# Substitutions in a nanobody directed at a Mycobacteriales toxin

A tyrosine on a β-strand of the target, a toxin from Mycobacteriales, offered a binder both an aromatic ring to lie against and a backbone open to hydrogen bonding. A nanobody modelled at this site was varied by substitution, and each mutant was compared with the parent, meaning the best design up to that point. All structures and changes in binding were computed, and none was confirmed by measurement.

Target sequence: MGIKWTQSADKHEVDRADALNAIHNAYYVEDEFDDSRVPGQVKPTLYIGPPLRPGGPLLEVMVNIIPPSDVVIFHVMEAQERNLERMDD

Starting nanobody: DVQLVESGGGLVQPGGSLRLSCAASGFTFSDYAMGWFRQAPGKEREFIGAIGRGLDFPYYAVSEKGRFTISRDNSKNTLYLQMNSLRPEDTAVYYCAAPGRIESINKKDNYDYWGQGTLVTVSS

In silico complex, binder last:
Amino acid sequence: MGIKWTQSADKHEVDRADALNAIHNAYYVEDEFDDSRVPGQVKPTLYIGPPLRPGGPLLEVMVNIIPPSDVVIFHVMEAQERNLERMDD
Amino acid sequence: DVQLVESGGGLVQPGGSLRLSCAASGFTFSDYAMGWFRQAPGKEREFIGAIGRGLDFPYYAVSEKGRFTISRDNSKNTLYLQMNSLRPEDTAVYYCAAPGRIESINKKDNYDYWGQGTLVTVSS
């Protein structure tokens, strides 16, 4: 099992520990997130959750879960309003 | 046996303040996010807000206008709701809740454990 980070995951310069906390302590999880372009057959999972340190904004994190047990984190940033609104769906 | 017991409800005048407590037992409180909900007469139970496990990171319903503050004290296994500038529309039974599997922390269906509720009445 491995956690991998693409260069796109680092684009918004969010500390990796904060991103992992957002996954581990997520307030919102959406499997098979529809807005992704699908490279091959894998649809990402969207997580919205808090950073590790208090006082920061909620983060959105997108991962591909690739069998047998790889997790590829490819998108990390402050949660955008349009994605926060999904929590009320 | 998981138990959640709300207290601190009562009659309060408009503009007043009230602090609700939720005493938790039967589980490792610090491992769980916790939520507050309320139910006014004739209405569905509505989400007020939640606070993450182990960290002081509250999250409030979009409709919440900054009058309420959620906190927790893990050493006392207690969740709090501070309510200020109370209005008659805030009259409701207030519930604390603990989630099961989270898909969205603001949805009541994600909560497996509920207190019995405490009544808050805001009236002149």

Numbering runs sequentially along each chain and follows no antibody scheme. In the starting model, the nanobody's CDR2 loop met the tyrosine, Y27, together with target H24, N25 and the loop around P50. CDR3 ran beside the target strand from Y27 to V29 and reached M87 and D88.

## E103F/S104V

When E103F/S104V was applied, predicted binding weakened sharply. In the parent's CDR3, E103 paired its backbone with that of target V29, while S104 lay against target Y28 and hydrogen-bonded to the backbone of M87. The mutant could not be placed reliably on the target, and the loss could not be assigned to either substitution.

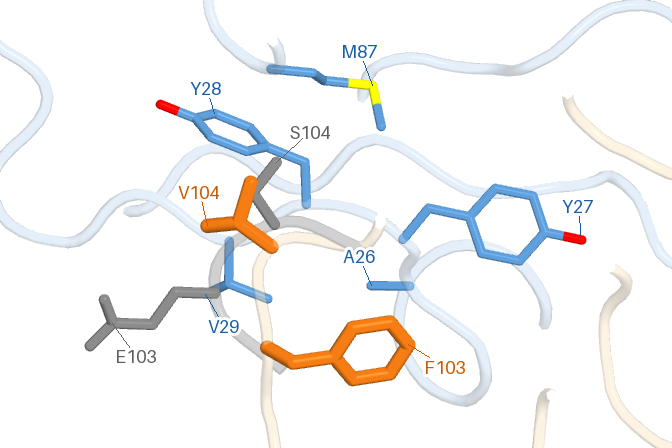
E103F/S104V overlaid on the parent's pose near target Y27, Y28, V29 and M87, with old side chains gray, new ones orange and target residues blue. Only one of the repeated predictions is pictured each time, with dashes for its possible hydrogen bonds; the discussion ignores those that don't recur across predictions.

## E103G

The E103G change alone seemed to hurt modelled binding badly. The parent's hydrogen bond to target V29 used only backbone atoms, which glycine also has, yet no dependable binding arrangement emerged. Added flexibility may have unsettled this version of CDR3.

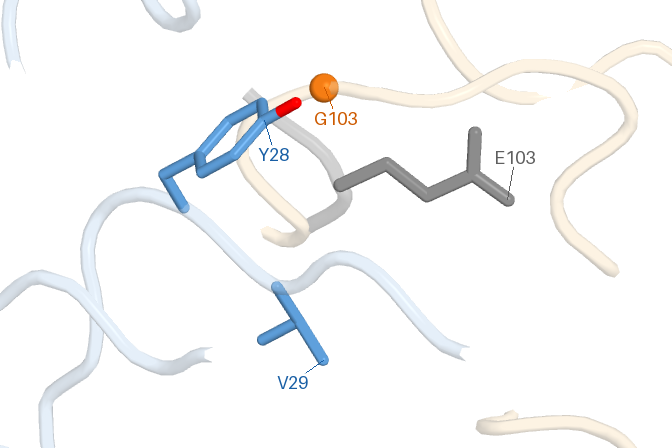
E103G beside target Y28 and V29.

## D56N/F57R

With D56N/F57R, binding dropped in the model. In CDR2, D56 had only grazed target P54, but F57 rested on target P50, P51, G56, P57 and L58 and made a backbone hydrogen bond to Y27. The mutant's position was uncertain. A charged arginine would plausibly suit that largely nonpolar patch poorly, although D56N may have contributed.

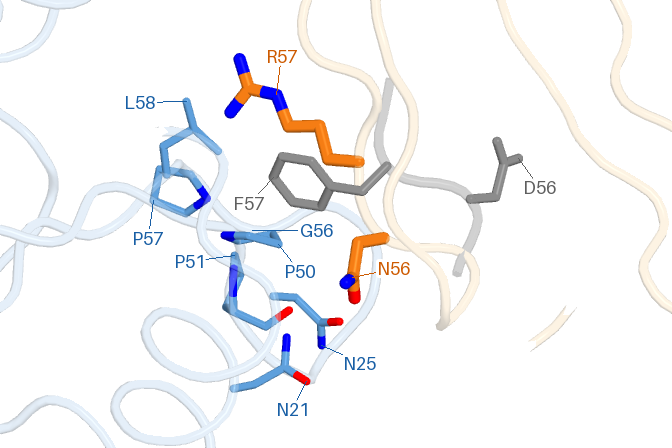
D56N/F57R with target residues including N21, N25, P50, P51 and L58.

## E103G/N106L

E103G/N106L was predicted to make a far better binder than the parent. G103 kept the backbone pairing with target V29. N106 had hydrogen-bonded to target D88 and the M87 backbone; leucine gave up those bonds but still lay against M87. CDR2 adjusted too: G52 lost its bond to target Y27, R53 exchanged its side-chain contacts with target N25 for a backbone bond, G54 also bonded to N25, and F57 reached target N21.

Since E103G alone had fared badly, N106L made the difference in the glycine background, probably because leucine complements a nonpolar methionine. Whether the glycine itself helped remained unknown. This mutant became the parent.

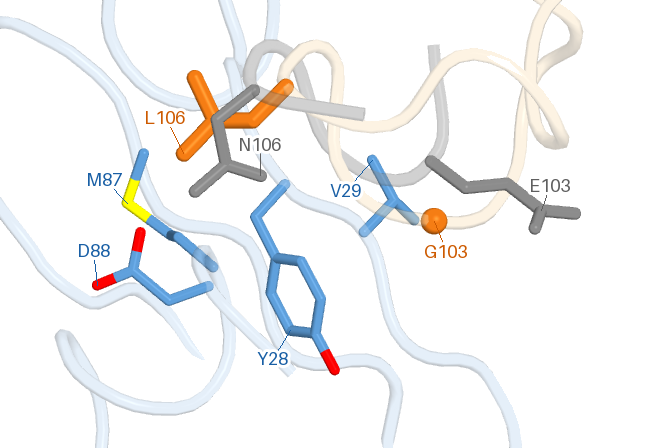
E103G/N106L beside target Y28, V29, M87 and D88.

## R53S

Judged against the new parent, R53S greatly diminished predicted binding. The CDR2 arginine had lain along target H24 and hydrogen-bonded to its ring and backbone. Serine retained a bond to H24 and the backbone bond to target N25, but lost the packing and the bond to the H24 backbone, presumably for lack of reach.

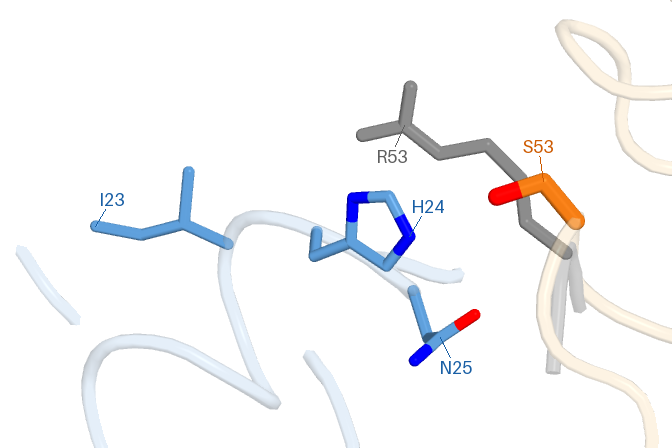
R53S beside target I23, H24 and N25.

## Y59R

When Y59R was introduced, the computed interaction became much weaker. Y59 in CDR2 had nestled against target Y27 and M87, and the mutant found no well-defined placement. An aromatic ring probably fitted these neighbors better than a flexible, charged chain.

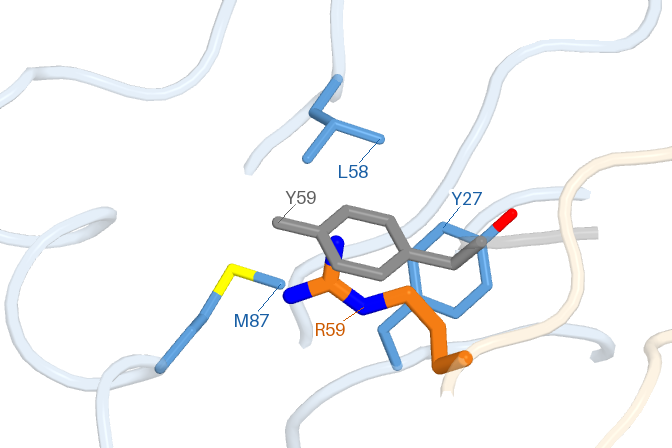
Y59R among target Y27, L58 and M87.

## D56G

The D56G change appeared to do severe harm to predicted binding. D56 had merely brushed target P54, and glycine made no lasting contact, so direct interactions explained little. Nearby, however, nanobody G54 lost its backbone bond to target N25, suggesting that the aspartate helped to shape CDR2.

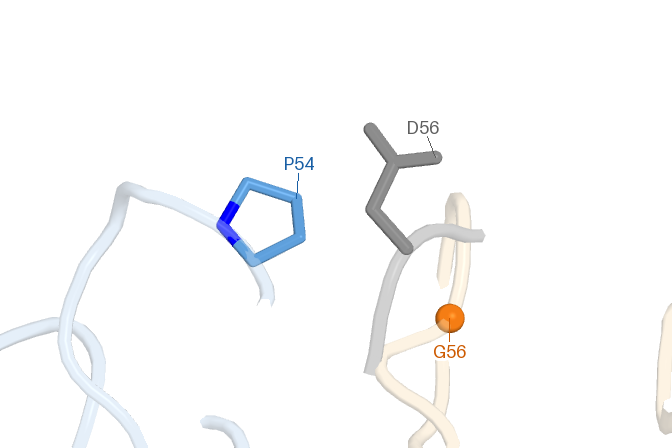
D56G near target P54.

## S104V

With S104V alone, modelled binding fell steeply. The serine had fitted against target Y28 and M87 and hydrogen-bonded to the M87 backbone. No reliable complex was obtained with valine, which is branched and has no hydroxyl. Either crowding or lost hydrogen bonding could have been responsible.

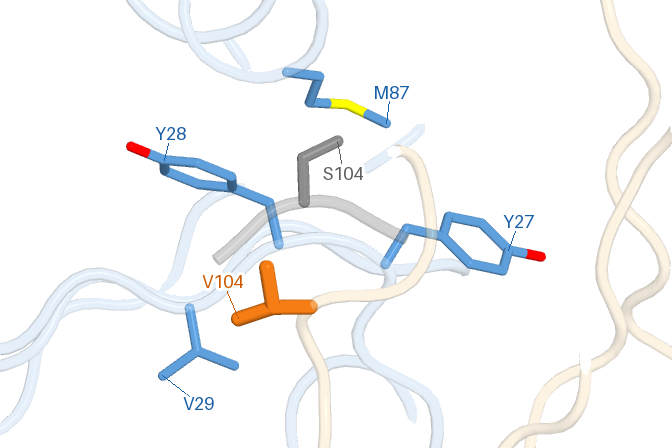
S104V overlaid on the parent's pose beside target Y27, Y28, V29 and M87.

## R53K/L106F

R53K/L106F was expected to bind far more poorly than the parent. Lysine stayed against target H24 and kept the backbone bond to N25, but no longer hydrogen-bonded to H24. The larger F106 touched target Y27 as well as M87. Meanwhile, nanobody F57 lost its bond to target Y27, Y59 left target M87, and I102 left target V29. The new ring may have displaced its neighbors, though this mutant did not separate the two substitutions.

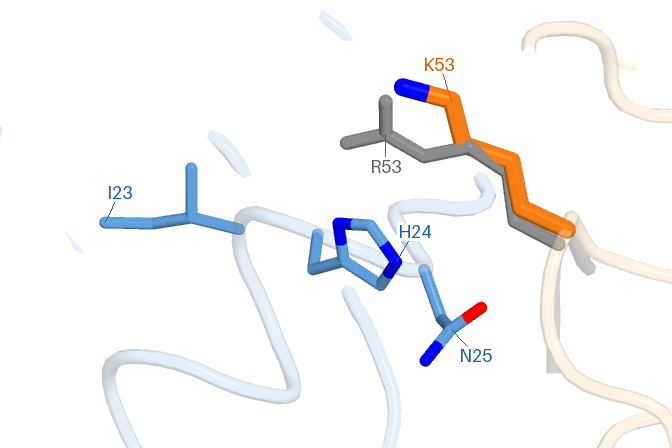
R53K beside target I23, H24 and N25.

## F57H/G103A

Relative to the parent, F57H/G103A conferred much weaker predicted binding. F57 had covered target N21, N25, P50 and L52, and G103 had paired with target V29. The mutant's contacts could not be established. Histidine's greater polarity, alanine's added methyl group, or both might have been unfavorable.

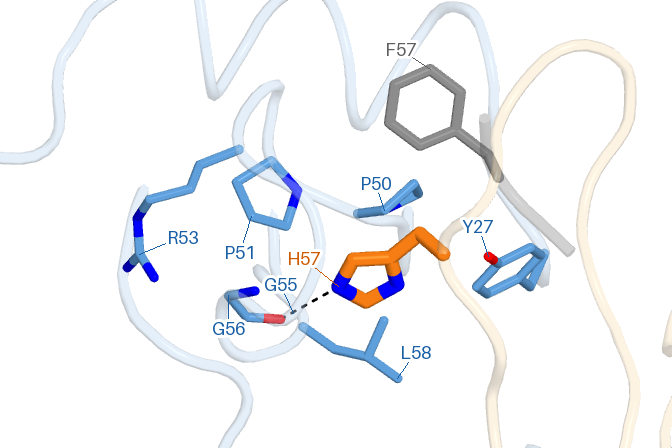
F57H with target residues including Y27, P50, P51 and L58.

## S104A

When S104A was applied, predicted binding weakened greatly, and the nanobody had no settled position on the target. Alanine should fit wherever serine does, so bulk alone was unlikely to explain the results at this position. The feature missing from both alanine and valine was the hydroxyl, which pointed to its bond with the backbone of target M87.

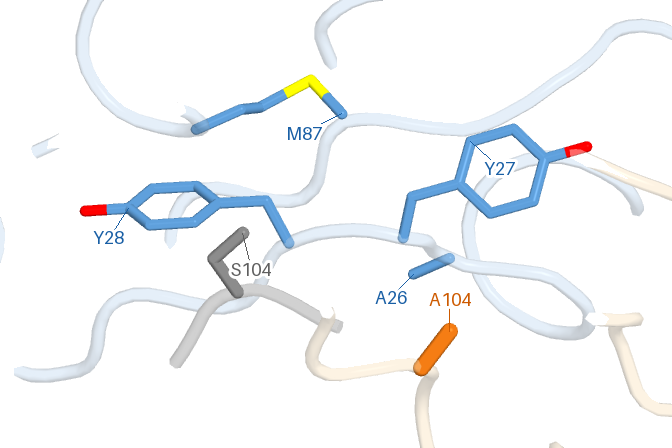
S104A overlaid on the parent's pose beside target A26, Y27, Y28 and M87.

## D56W/I105V

The D56W/I105V change seemed to hurt computed binding. V105 preserved the isoleucine's backbone pairing and packing with target Y27, while the large W56 only skimmed target L52. Nanobody F57 moved from target N21 and N25 toward P54, and Y59 gained contact with target L58. These new contacts apparently did not repay the losses, and neither substitution could be singled out.

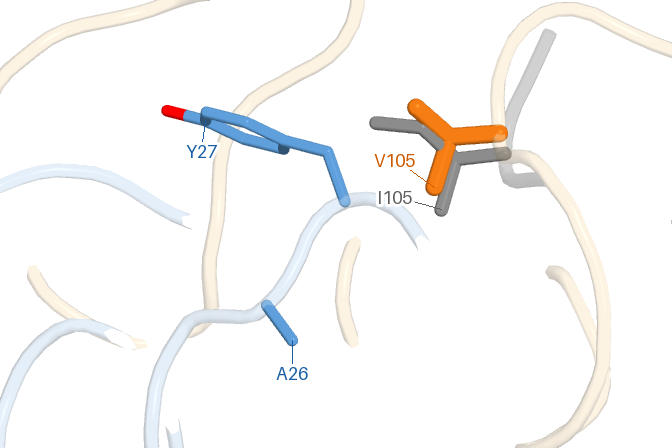
I105V beside target A26 and Y27.

## R53S/P58I

With R53S/P58I, binding dropped heavily in the model. R53 had gripped target H24, whereas P58 scarcely met target Y27, and the mutant could not be positioned with confidence. R53S had already been damaging alone, and replacing the CDR2 proline did not rescue it.

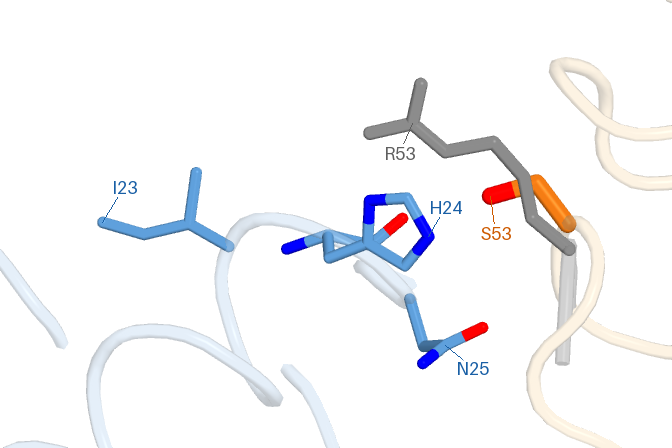
R53S overlaid on the parent's pose beside target I23, H24 and N25.

## R53N

R53N was predicted to give a much poorer binder than the parent, and its bound arrangement was unresolved. Asparagine can form hydrogen bonds but, like serine, is short and neutral. Polarity alone therefore seemed insufficient opposite target H24.

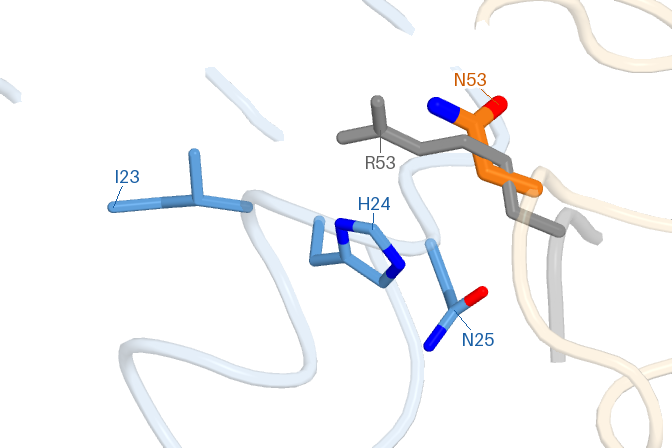
R53N beside target I23, H24 and N25.

## F57L/S104Y

Compared with the parent, F57L/S104Y strongly reduced expected binding. It removed the aromatic ring beside target P50 and L52 and put a bulky one in the serine's place by target Y28 and M87. No trustworthy placement resulted. Tyrosine probably held its hydroxyl too far out to imitate serine, but F57L may also have been costly.

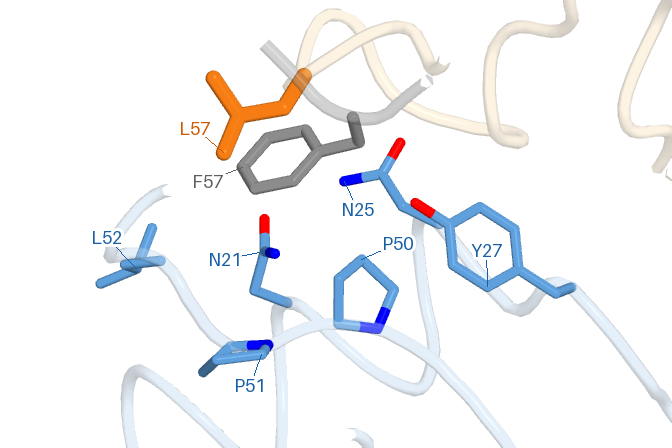
F57L among target N21, N25, Y27, P50, P51 and L52.

## R53K/K107Q

When R53K/K107Q was applied, predicted binding stayed about the same, and the parent was retained. K53 kept the backbone bond to target N25 but lost contact with H24. In CDR3, K107 had lain against target D88 and D89 and bonded to the D88 backbone. Glutamine kept that bond and the D89 contact, stopped packing against D88, and added a bond to the backbone of target M87.

A long, positive side chain may have sufficed at position 53, or K107Q may have offset a loss. The result also cast suspicion on the phenylalanine in R53K/L106F.

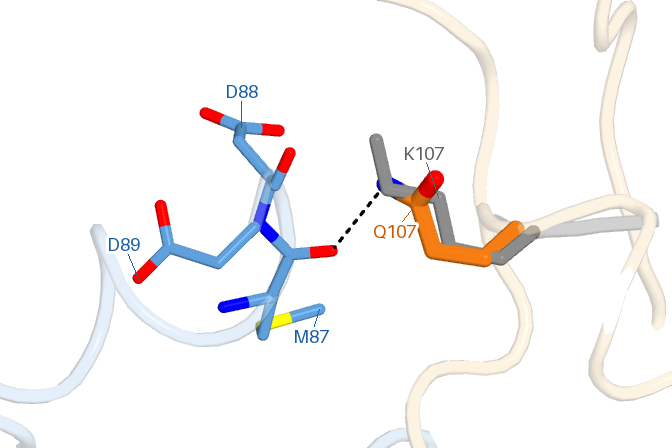
K107Q beside target M87, D88 and D89.

## G54Y/K107Q

The G54Y/K107Q change seemed to make little difference to modelled binding. Tyrosine traded the glycine's backbone bond to target N25 for packing and hydrogen bonding with H24, and Q107 again bonded to the backbones of target M87 and D88. The contacts were redistributed without evident gain, and neither substitution was kept.

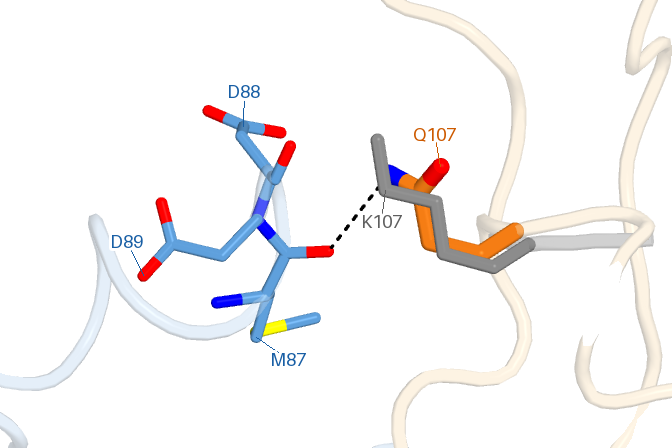
K107Q with target M87, D88 and D89.

## L106S

With L106S, computed binding fell sharply. Serine formed a hydrogen bond to the backbone of target M87 but lost the leucine's packing against that residue. Asparagine had offered a similar bond in the starting design, so both comparisons suggested that nonpolar contact was worth more here.

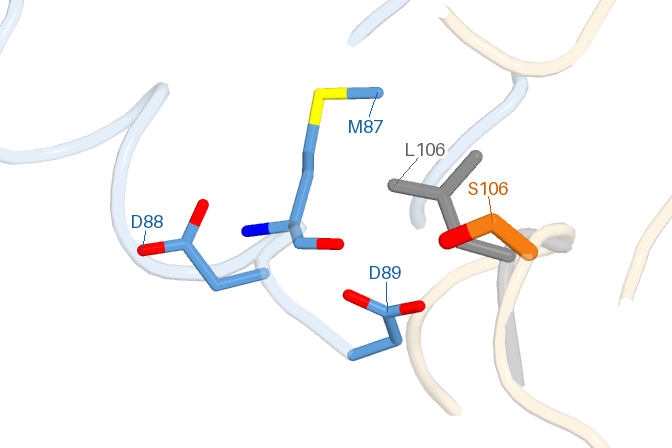
L106S beside target M87, D88 and D89.

## G54S

G54S was predicted to make a better binder than the parent, and it was carried forward. Serine made the same backbone bond to target N25 as glycine, so the contacts did not explain the gain. One possibility is that its less flexible backbone steadied CDR2.

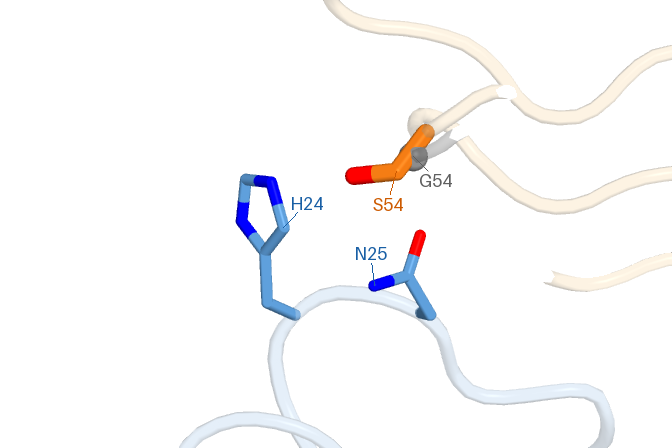
G54S beside target H24 and N25.

## The final design and the target's preferences

The best design carried G54S/E103G/N106L. It was predicted to bind far better than the starting nanobody, and its interface was modelled with confidence.

Final nanobody: DVQLVESGGGLVQPGGSLRLSCAASGFTFSDYAMGWFRQAPGKEREFIGAIGRSLDFPYYAVSEKGRFTISRDNSKNTLYLQMNSLRPEDTAVYYCAAPGRIGSILKKDNYDYWGQGTLVTVSS

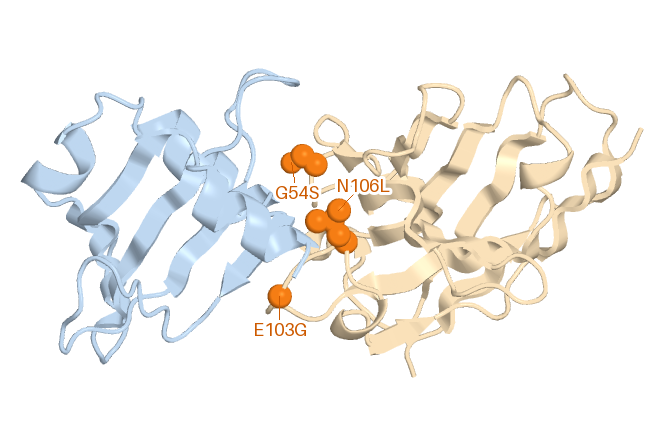
The whole final complex, with the target pale blue, the nanobody pale orange and the side chains that differ from the start as orange spheres.

The predictions favored a CDR3 that paired its backbone with the target strand, G103 with V29 and I105 with Y27, while I102 lay against target V29 and D31. Around target M87 they favored a small hydroxyl-bearing serine at nanobody position 104 and a medium-sized aliphatic leucine at 106, and glycine at 103 did well only alongside that leucine. Either lysine or glutamine at 107 could reach the target's C-terminal aspartates.

In CDR2, they favored a long, positive side chain at 53 facing target H24, serine at 54 beside target N25, and aspartate at 56 despite its slight contact. The aromatic F57 and Y59 were best retained, the former against target P50 and L52 and the latter against Y27 and M87. By the same predictions, the choices to avoid were short neutral residues at 53, glycine at 56, arginine at 59, loss of the serine at 104 and a small polar residue at 106.